A binder for this site on the PilZ domain-containing protein from Hoeflea faced a mixed chemical problem: exposed hydrocarbon side chains lay beside charged residues and backbone groups that ordinarily bond to water. All structures and binding outcomes here were computed, not measured.

Target: MPSQHAAATSSSNYLTRMALDQQERKWPRRDCSVLFNIFFMRKGVRQISKAQLRVFNISEGGLLATSRRTDIPDNFYISIGDKQMLIACAIVGRQDGMLNIRFLHDLPTVFIDVVASLQDPFALLE

Starting minibinder: NRKLRQARIDLKKAGKQFIIDERELADAKRSGASKEEIEEAQSKLEKTEQDINIYEMLERLLSQ

Modelled complex:
Amino acid sequence: MPSQHAAATSSSNYLTRMALDQQERKWPRRDCSVLFNIFFMRKGVRQISKAQLRVFNISEGGLLATSRRTDIPDNFYISIGDKQMLIACAIVGRQDGMLNIRFLHDLPTVFIDVVASLQDPFALLE
Amino acid sequence: NRKLRQARIDLKKAGKQFIIDERELADAKRSGASKEEIEEAQSKLEKTEQDINIYEMLERLLSQ
């Protein structure tokens, strides 16, 4: 179970979750302008939906992004390279159209540095 | 280039680590380790598998 699952869904659990999220923020966020394709299973329907994230910043542990979609569930996948690479993600905060997203498994620093250096916002859309 | 060389080194290292992680998971199951220990071993294997996929993609991107 993720460490955030150790607490019940009360208001005190919200404050505990925020503290754990801050602890897990071990790396600086890099500015980033890429788009990611994502896919998810819609609740109650066994149908795959696709959308895009517009990324503002990224780290080894997560990213801050927005999307034109308002129905993105808490758990979804980033897809890169014609689904060659899938990154399991969880939304840990939603505010003012922004999504605070945590990677289930931290990503290597070199990958994040390469992604943040990409000049073409469409470089990873496949 | 330096990033490509590093990605290749990291890919080889992750490949070796994946074999270790598979063995650790199998050993945990065989020895009757706790559910939590098995889940930790499984998560470690999943992370190493993700790292392999990332380094393979980096190699392709940087080999242009």
């Amino acid at each position: 179970m993720p460490s955030q699952h150790a607490a019940a869904t009360s208001s005190s659990n919200y404050l505990t979750r925020m503290a754990l999220d801050q602890q897990e923020r071990k790396w600086p966020r890099r500015d980033c302008s890429v788009l990611f394709n994502i896919f998810f299973m819609r609740k109650g329907v066994r149908q795959i939906s696709k959308a895009q994230l517009r990324v503002f910043n990224i780290s080894e542990g997560g990213l801050l992004a927005t999307s034109r979609r308002t129905d993105i569930p808490d758990n979804f996948y980033i897809s890169i390279g014609d689904k060659q690479m899938l990154i399991a993600c969880a939304i840990v905060g939603r505010q003012d159209g922004m999504l605070n997203i945590r990677f289930l498994h931290d990503l290597p620093t070199v990958f994040i540095d390469v992604v943040a250096s990409l000049q073409d916002p469409f470089a990873l859309l496949e | 280039n330096r990033k490509l060389r590093q990605a290749r080194i990291d890919l080889k290292k992750a490949g070796k680590q994946f074999i270790i992680d598979e063995r650790e998971l199998a050993d945990a199951k065989r020895s009757g380790a706790s559910k939590e220990e098995i889940e930790e071993a499984q998560s470690k294997l999943e992370k190493t598998e993700q790292d392999i996929n990332i380094y393979e993609m980096l190699e392709r991107l940087l080999s242009q």

The binder had 64 residues, so every higher number below belongs to the target. Its second helix lay across target M85, P108, V110, F111 and V114 and reached the loop bearing H105. Each design was made from the template, meaning the best sequence so far.

## Design 1: Q50->F, I54->W

In helix 2, Q50 hydrogen-bonded to the H105 backbone, while I54 rested against M85, L107, P108 and F111. The model suggested that making both aromatic left affinity far lower. No reliable complex emerged; crowding or the lost bond could have been responsible.

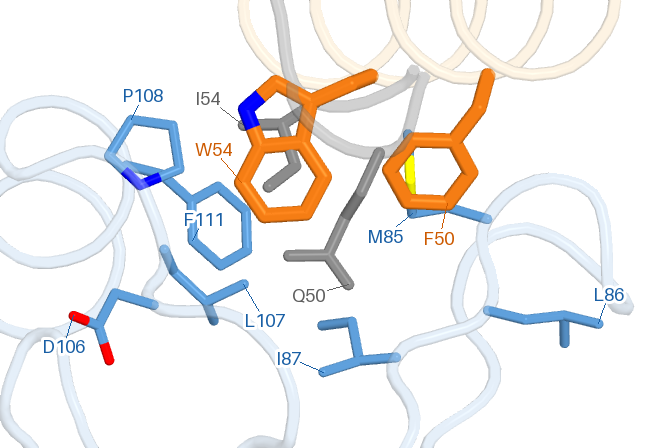
I54->W and Q50->F near target M85, D106, P108 and F111, with old side chains gray, new ones orange and target residues blue. These views use one predicted model apiece and draw its polar contacts as dashes; the text goes by what most predictions agree on, which may be fewer bonds.

## Design 2: E39->W, R60->S

Also in helix 2, E39 had no lasting target contact and R60 only grazed Q84. Under these changes, predicted affinity hardly moved, and the template stayed. Neither new residue engaged the target, suggesting that both positions were peripheral.

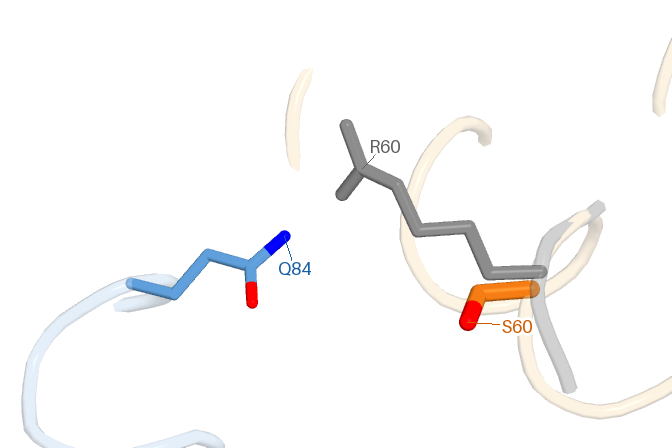
R60->S beside target Q84.

## Design 3: L58->I

L58 sat against V110, F111 and V114 on the target's helix. The isoleucine variant was predicted to perform worse than the template. It could not be placed with confidence. Isoleucine is equally greasy but branches nearer the backbone, so shape probably mattered.

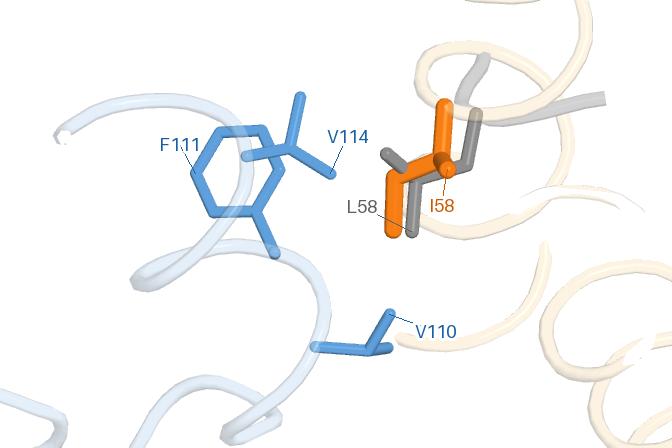
L58->I facing target V110, F111 and V114.

## Design 4: Y55->Q

The Y55 ring covered P108 and V110. Glutamine brought no clear predicted gain or loss and was not kept. It only brushed P108; elsewhere, L61 met V114 and Q50 lost its bond to H105. Gains and losses may have cancelled.

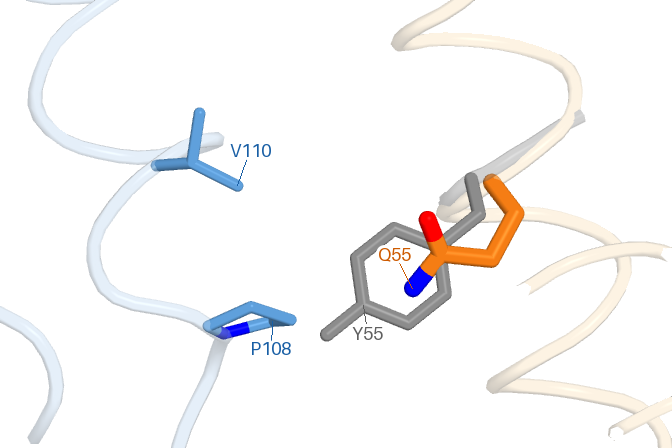
Y55->Q beside target P108 and V110.

## Design 5: Q50->H, L58->F

Q50 bonded to the H105 backbone, and L58 contacted V110, F111 and V114. The model put the double variant's affinity far below the template's and found no dependable arrangement. Phenylalanine may have been too bulky, although the histidine could also have been at fault.

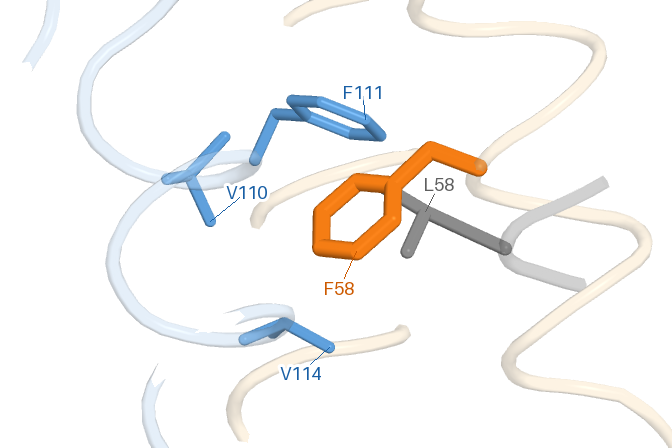
L58->F facing target V110, F111 and V114.

## Design 6: E46->Y

E46, in helix 2, leaned on H105 and hydrogen-bonded to it. With tyrosine, computed affinity stayed about level, and the template was retained. The ring lay against L104 and H105, E56 bonded to Q84, and L61 reached V114, but Q50 lost its backbone bond. The glutamate appeared replaceable.

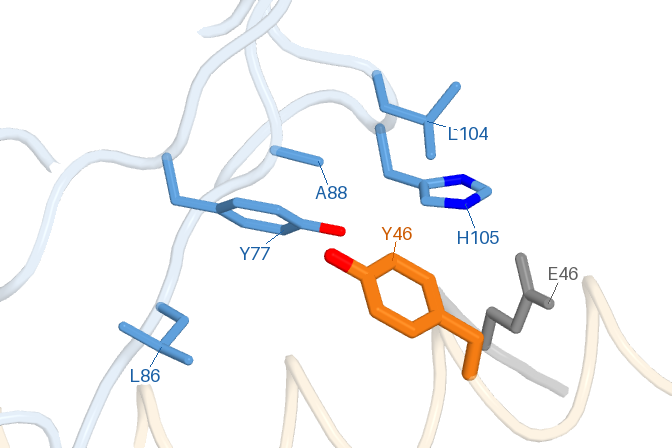
E46->Y near target Y77, L86, L104 and H105.

## Design 7: Q6->R, E39->T

Neither Q6, in helix 1, nor E39 touched the target consistently. This variant was predicted to outperform the template and replaced it. The new residues made no stable contact either, so the contacts did not explain the gain.

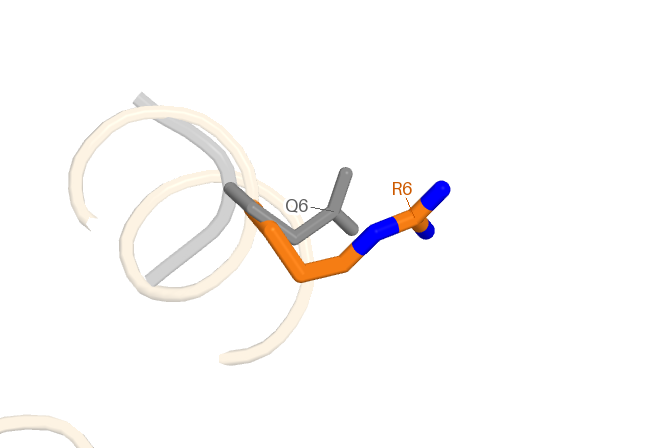
Q6->R, with no target residue close enough to draw.

## Design 8: K47->H, L61->I

K47 lay along H105 and bonded to the D106 backbone, while L61, near the end of helix 2, skimmed L124. The variant was dropped for weaker predicted binding. H47 preserved both interactions, and I61 lost touch with the target. These small differences left the cause unclear.

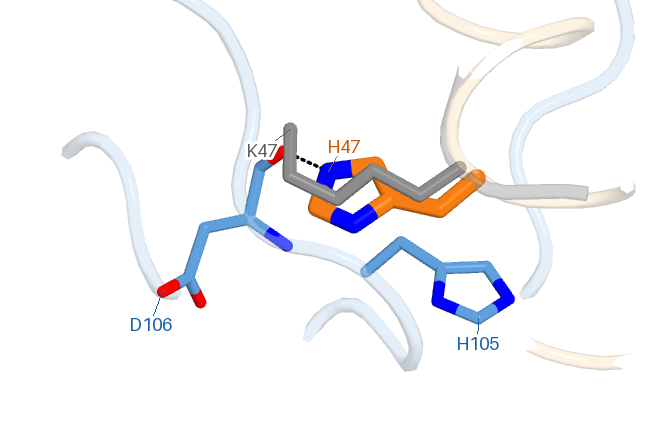
K47->H beside target H105 and D106.

## Design 9: R6->F, S43->R

R6 had no regular target partner, and S43, in helix 2, just reached H105. The model suggested that these changes lowered affinity. F6 remained unengaged, R43 settled against H105 and L61 against L124, but M57 left F111. Added contact at the rim perhaps could not repay a loss at the center.

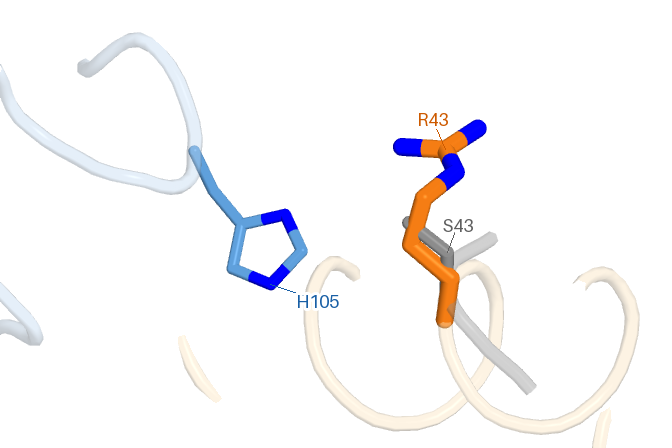
S43->R beside target H105.

## Design 10: L61->R

L61 made only glancing contact with L124. Under the change to arginine, predicted affinity moved sharply upward, and this became the template. R61 hydrogen-bonded to the A123 backbone, while K3 gained contact with D113. Arginine is long and tipped with hydrogen-bond donors, which probably suited the loop's exposed carbonyls as neither leucine nor isoleucine could.

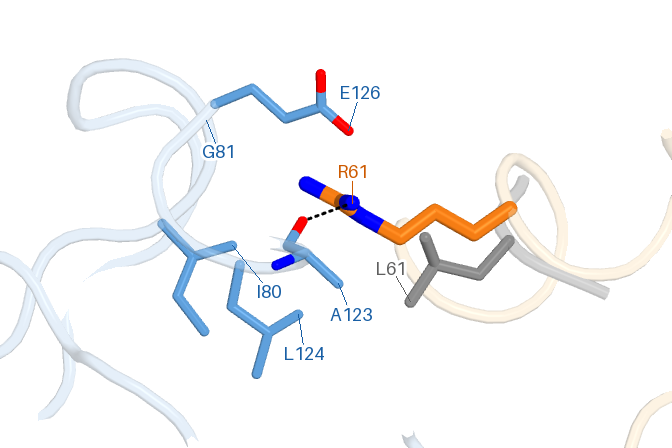
L61->R near target A123, L124 and E126.

## Design 11: K3->Y, Y55->R

K3, in helix 1, touched D113 and V114, and Y55 covered P108 and V110. The variant performed far worse than the template in the prediction. Its placement was uncertain. A charge over hydrophobic residues or a bulky ring at position 3 might have been to blame.

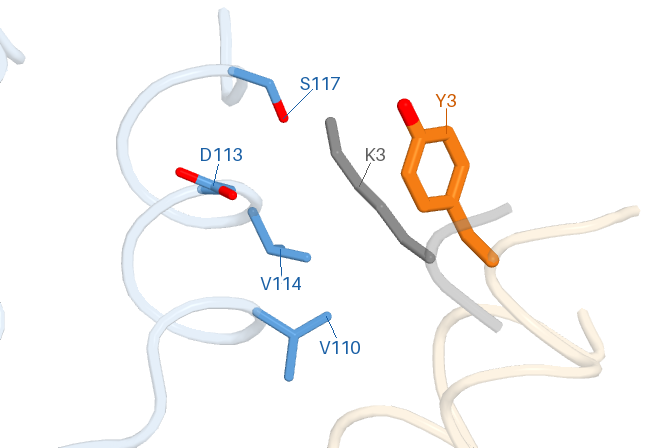
K3->Y, laid onto the earlier design's pose, near target V110, D113 and V114.

## Design 12: Y55->G, R60->T

Y55 rested on P108 and V110, while R60 scarcely met Q84. This variant was expected to bind worse and was set aside. Neither replacement held a target contact, though E46 bonded to H105. Since glutamine had been tolerated at 55, glycine's tendency to loosen helices was a plausible, unisolated cause.

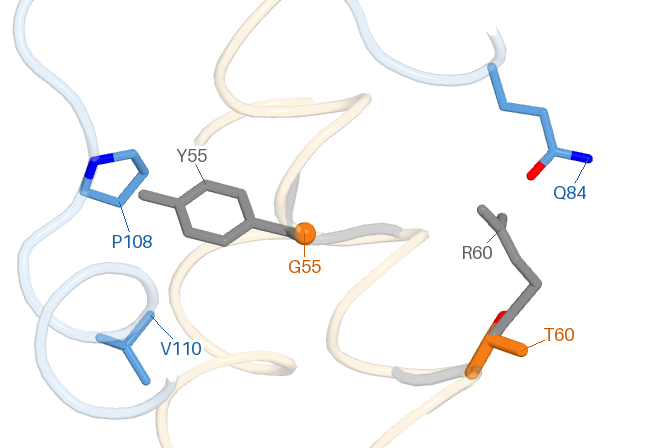
Y55->G and R60->T near target Q84, P108 and V110.

## Design 13: I54->E

I54 nestled among M85, P108 and F111. The model suggested that glutamate left affinity far lower than before. No convincing complex formed, probably because a carboxylate would have to shed water here with no polar partner in return.

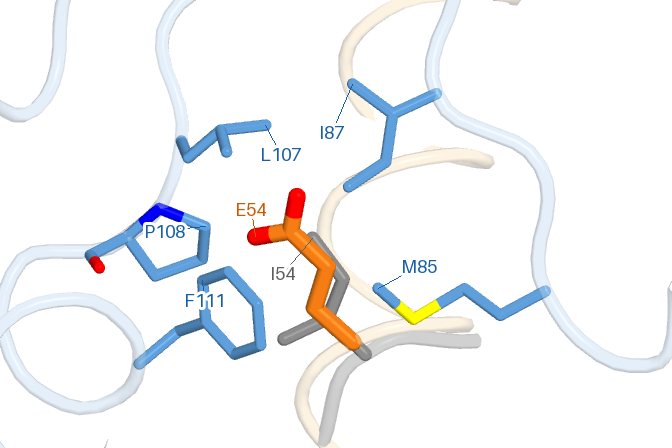
I54->E, laid onto the earlier design's pose, among target M85, P108 and F111.

## Design 14: K47->Q

K47 contacted H105 and bonded to the D106 backbone. With glutamine, modelled affinity moved downward. Q47 still touched H105 but lacked the bond. Histidine had kept that bond in a pair that also lost ground, so lysine's charge or reach may have mattered too.

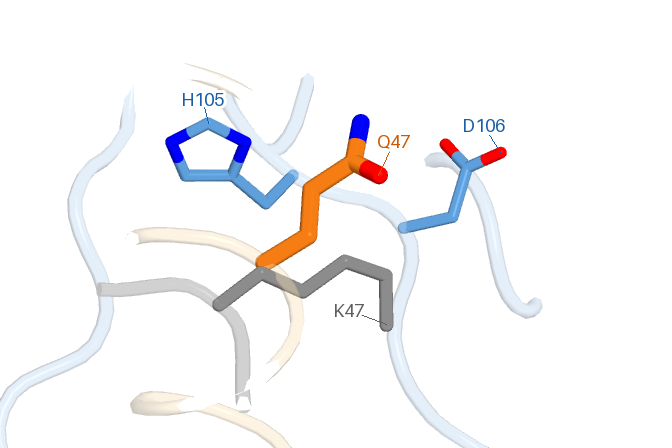
K47->Q beside target H105 and D106.

## Design 15: K3->N, E46->D

K3 lay against D113 and V114, and E46 against H105. With both shortened, the variant was predicted to perform better and became the template. N3 contacted V110 and V114, D46 nearly withdrew from H105, and K47 added packing against D106. A closer fit may have helped, but neither change could be credited alone.

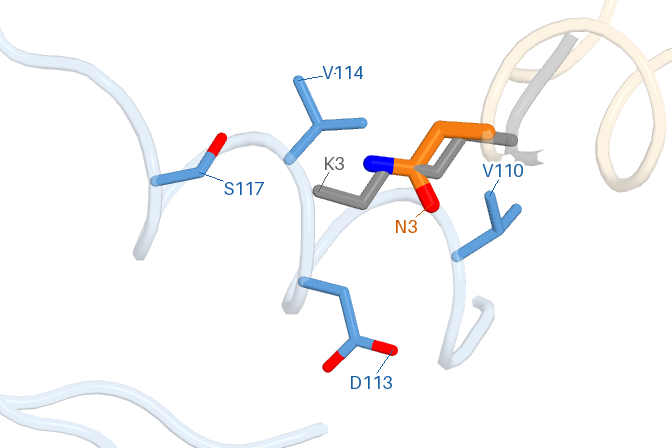
K3->N near target V110, D113 and V114.

## Design 16: N3->G, R60->A

N3 sat on V110 and V114, and R60 lightly touched Q84. The variant was dropped, with much weaker predicted binding. G3 only grazed V110, and A60 had no steady partner. R6 lost a salt bridge it had by then formed with D113, and K47 lost its packing against D106. Serine had been tolerated at 60, making glycine the likelier culprit.

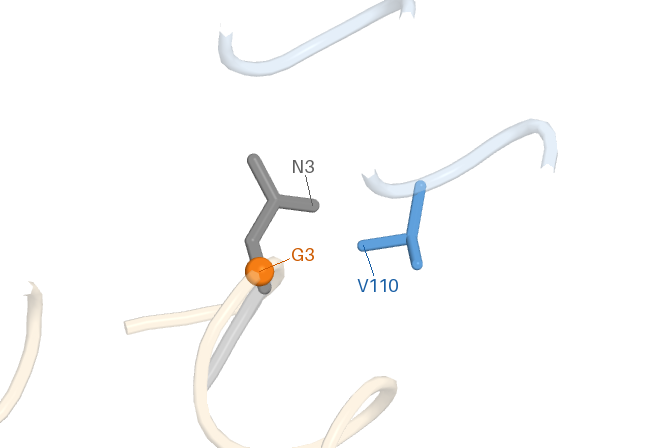
N3->G beside target V110, with the old binder laid onto the new pose.

## Design 17: N3->I, L58->Q

N3 and L58 shared V110 and V114, with L58 also meeting F111. Under these changes, computed affinity fell steeply. The binder had no trustworthy placement. Burying a polar amide at 58 was a likely cost, though isoleucine at 3 may have contributed.

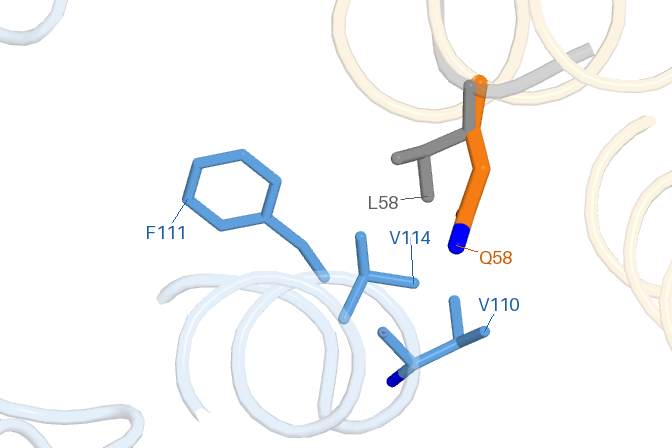
L58->Q, laid onto the earlier design's pose, facing target V110, F111 and V114.

## What the predictions favored

Design 15 was the best overall, with far better predicted binding than the start. It carried K3->N, Q6->R, E39->T, E46->D and L61->R.

Final sequence: NRNLRRARIDLKKAGKQFIIDERELADAKRSGASKEEITEAQSKLDKTEQDINIYEMLERRLSQ

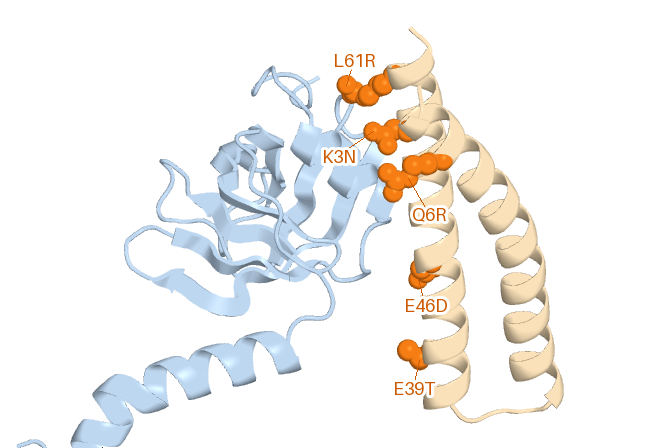
The whole final complex, with the target pale blue, the binder pale orange and side chains that differ from the start as orange spheres.

The predictions favored a hydrophobic center of moderately sized side chains: binder I54, M57 and L58 over target M85, P108, V110, F111 and V114. Beside them, D51 and Y55 touched P108, although glutamine also served at 55.

At the edges, they favored long, positively charged donors: K47 for the D106 backbone, R61 for the A123 and E126 backbones, and R6 for the D113 carboxylate. L61->R was the only gain traced to a single change. A compact asparagine at 3 fitted against V110 and V114, while positions 39, 46 and 60 appeared more permissive.

The clearest things to avoid were negative charge at 54, isoleucine at 58 and glutamine at 47. Paired changes argued more tentatively against aromatic rings at 50, 54 or 58, a polar residue at 58, and glycine at 3 or 55.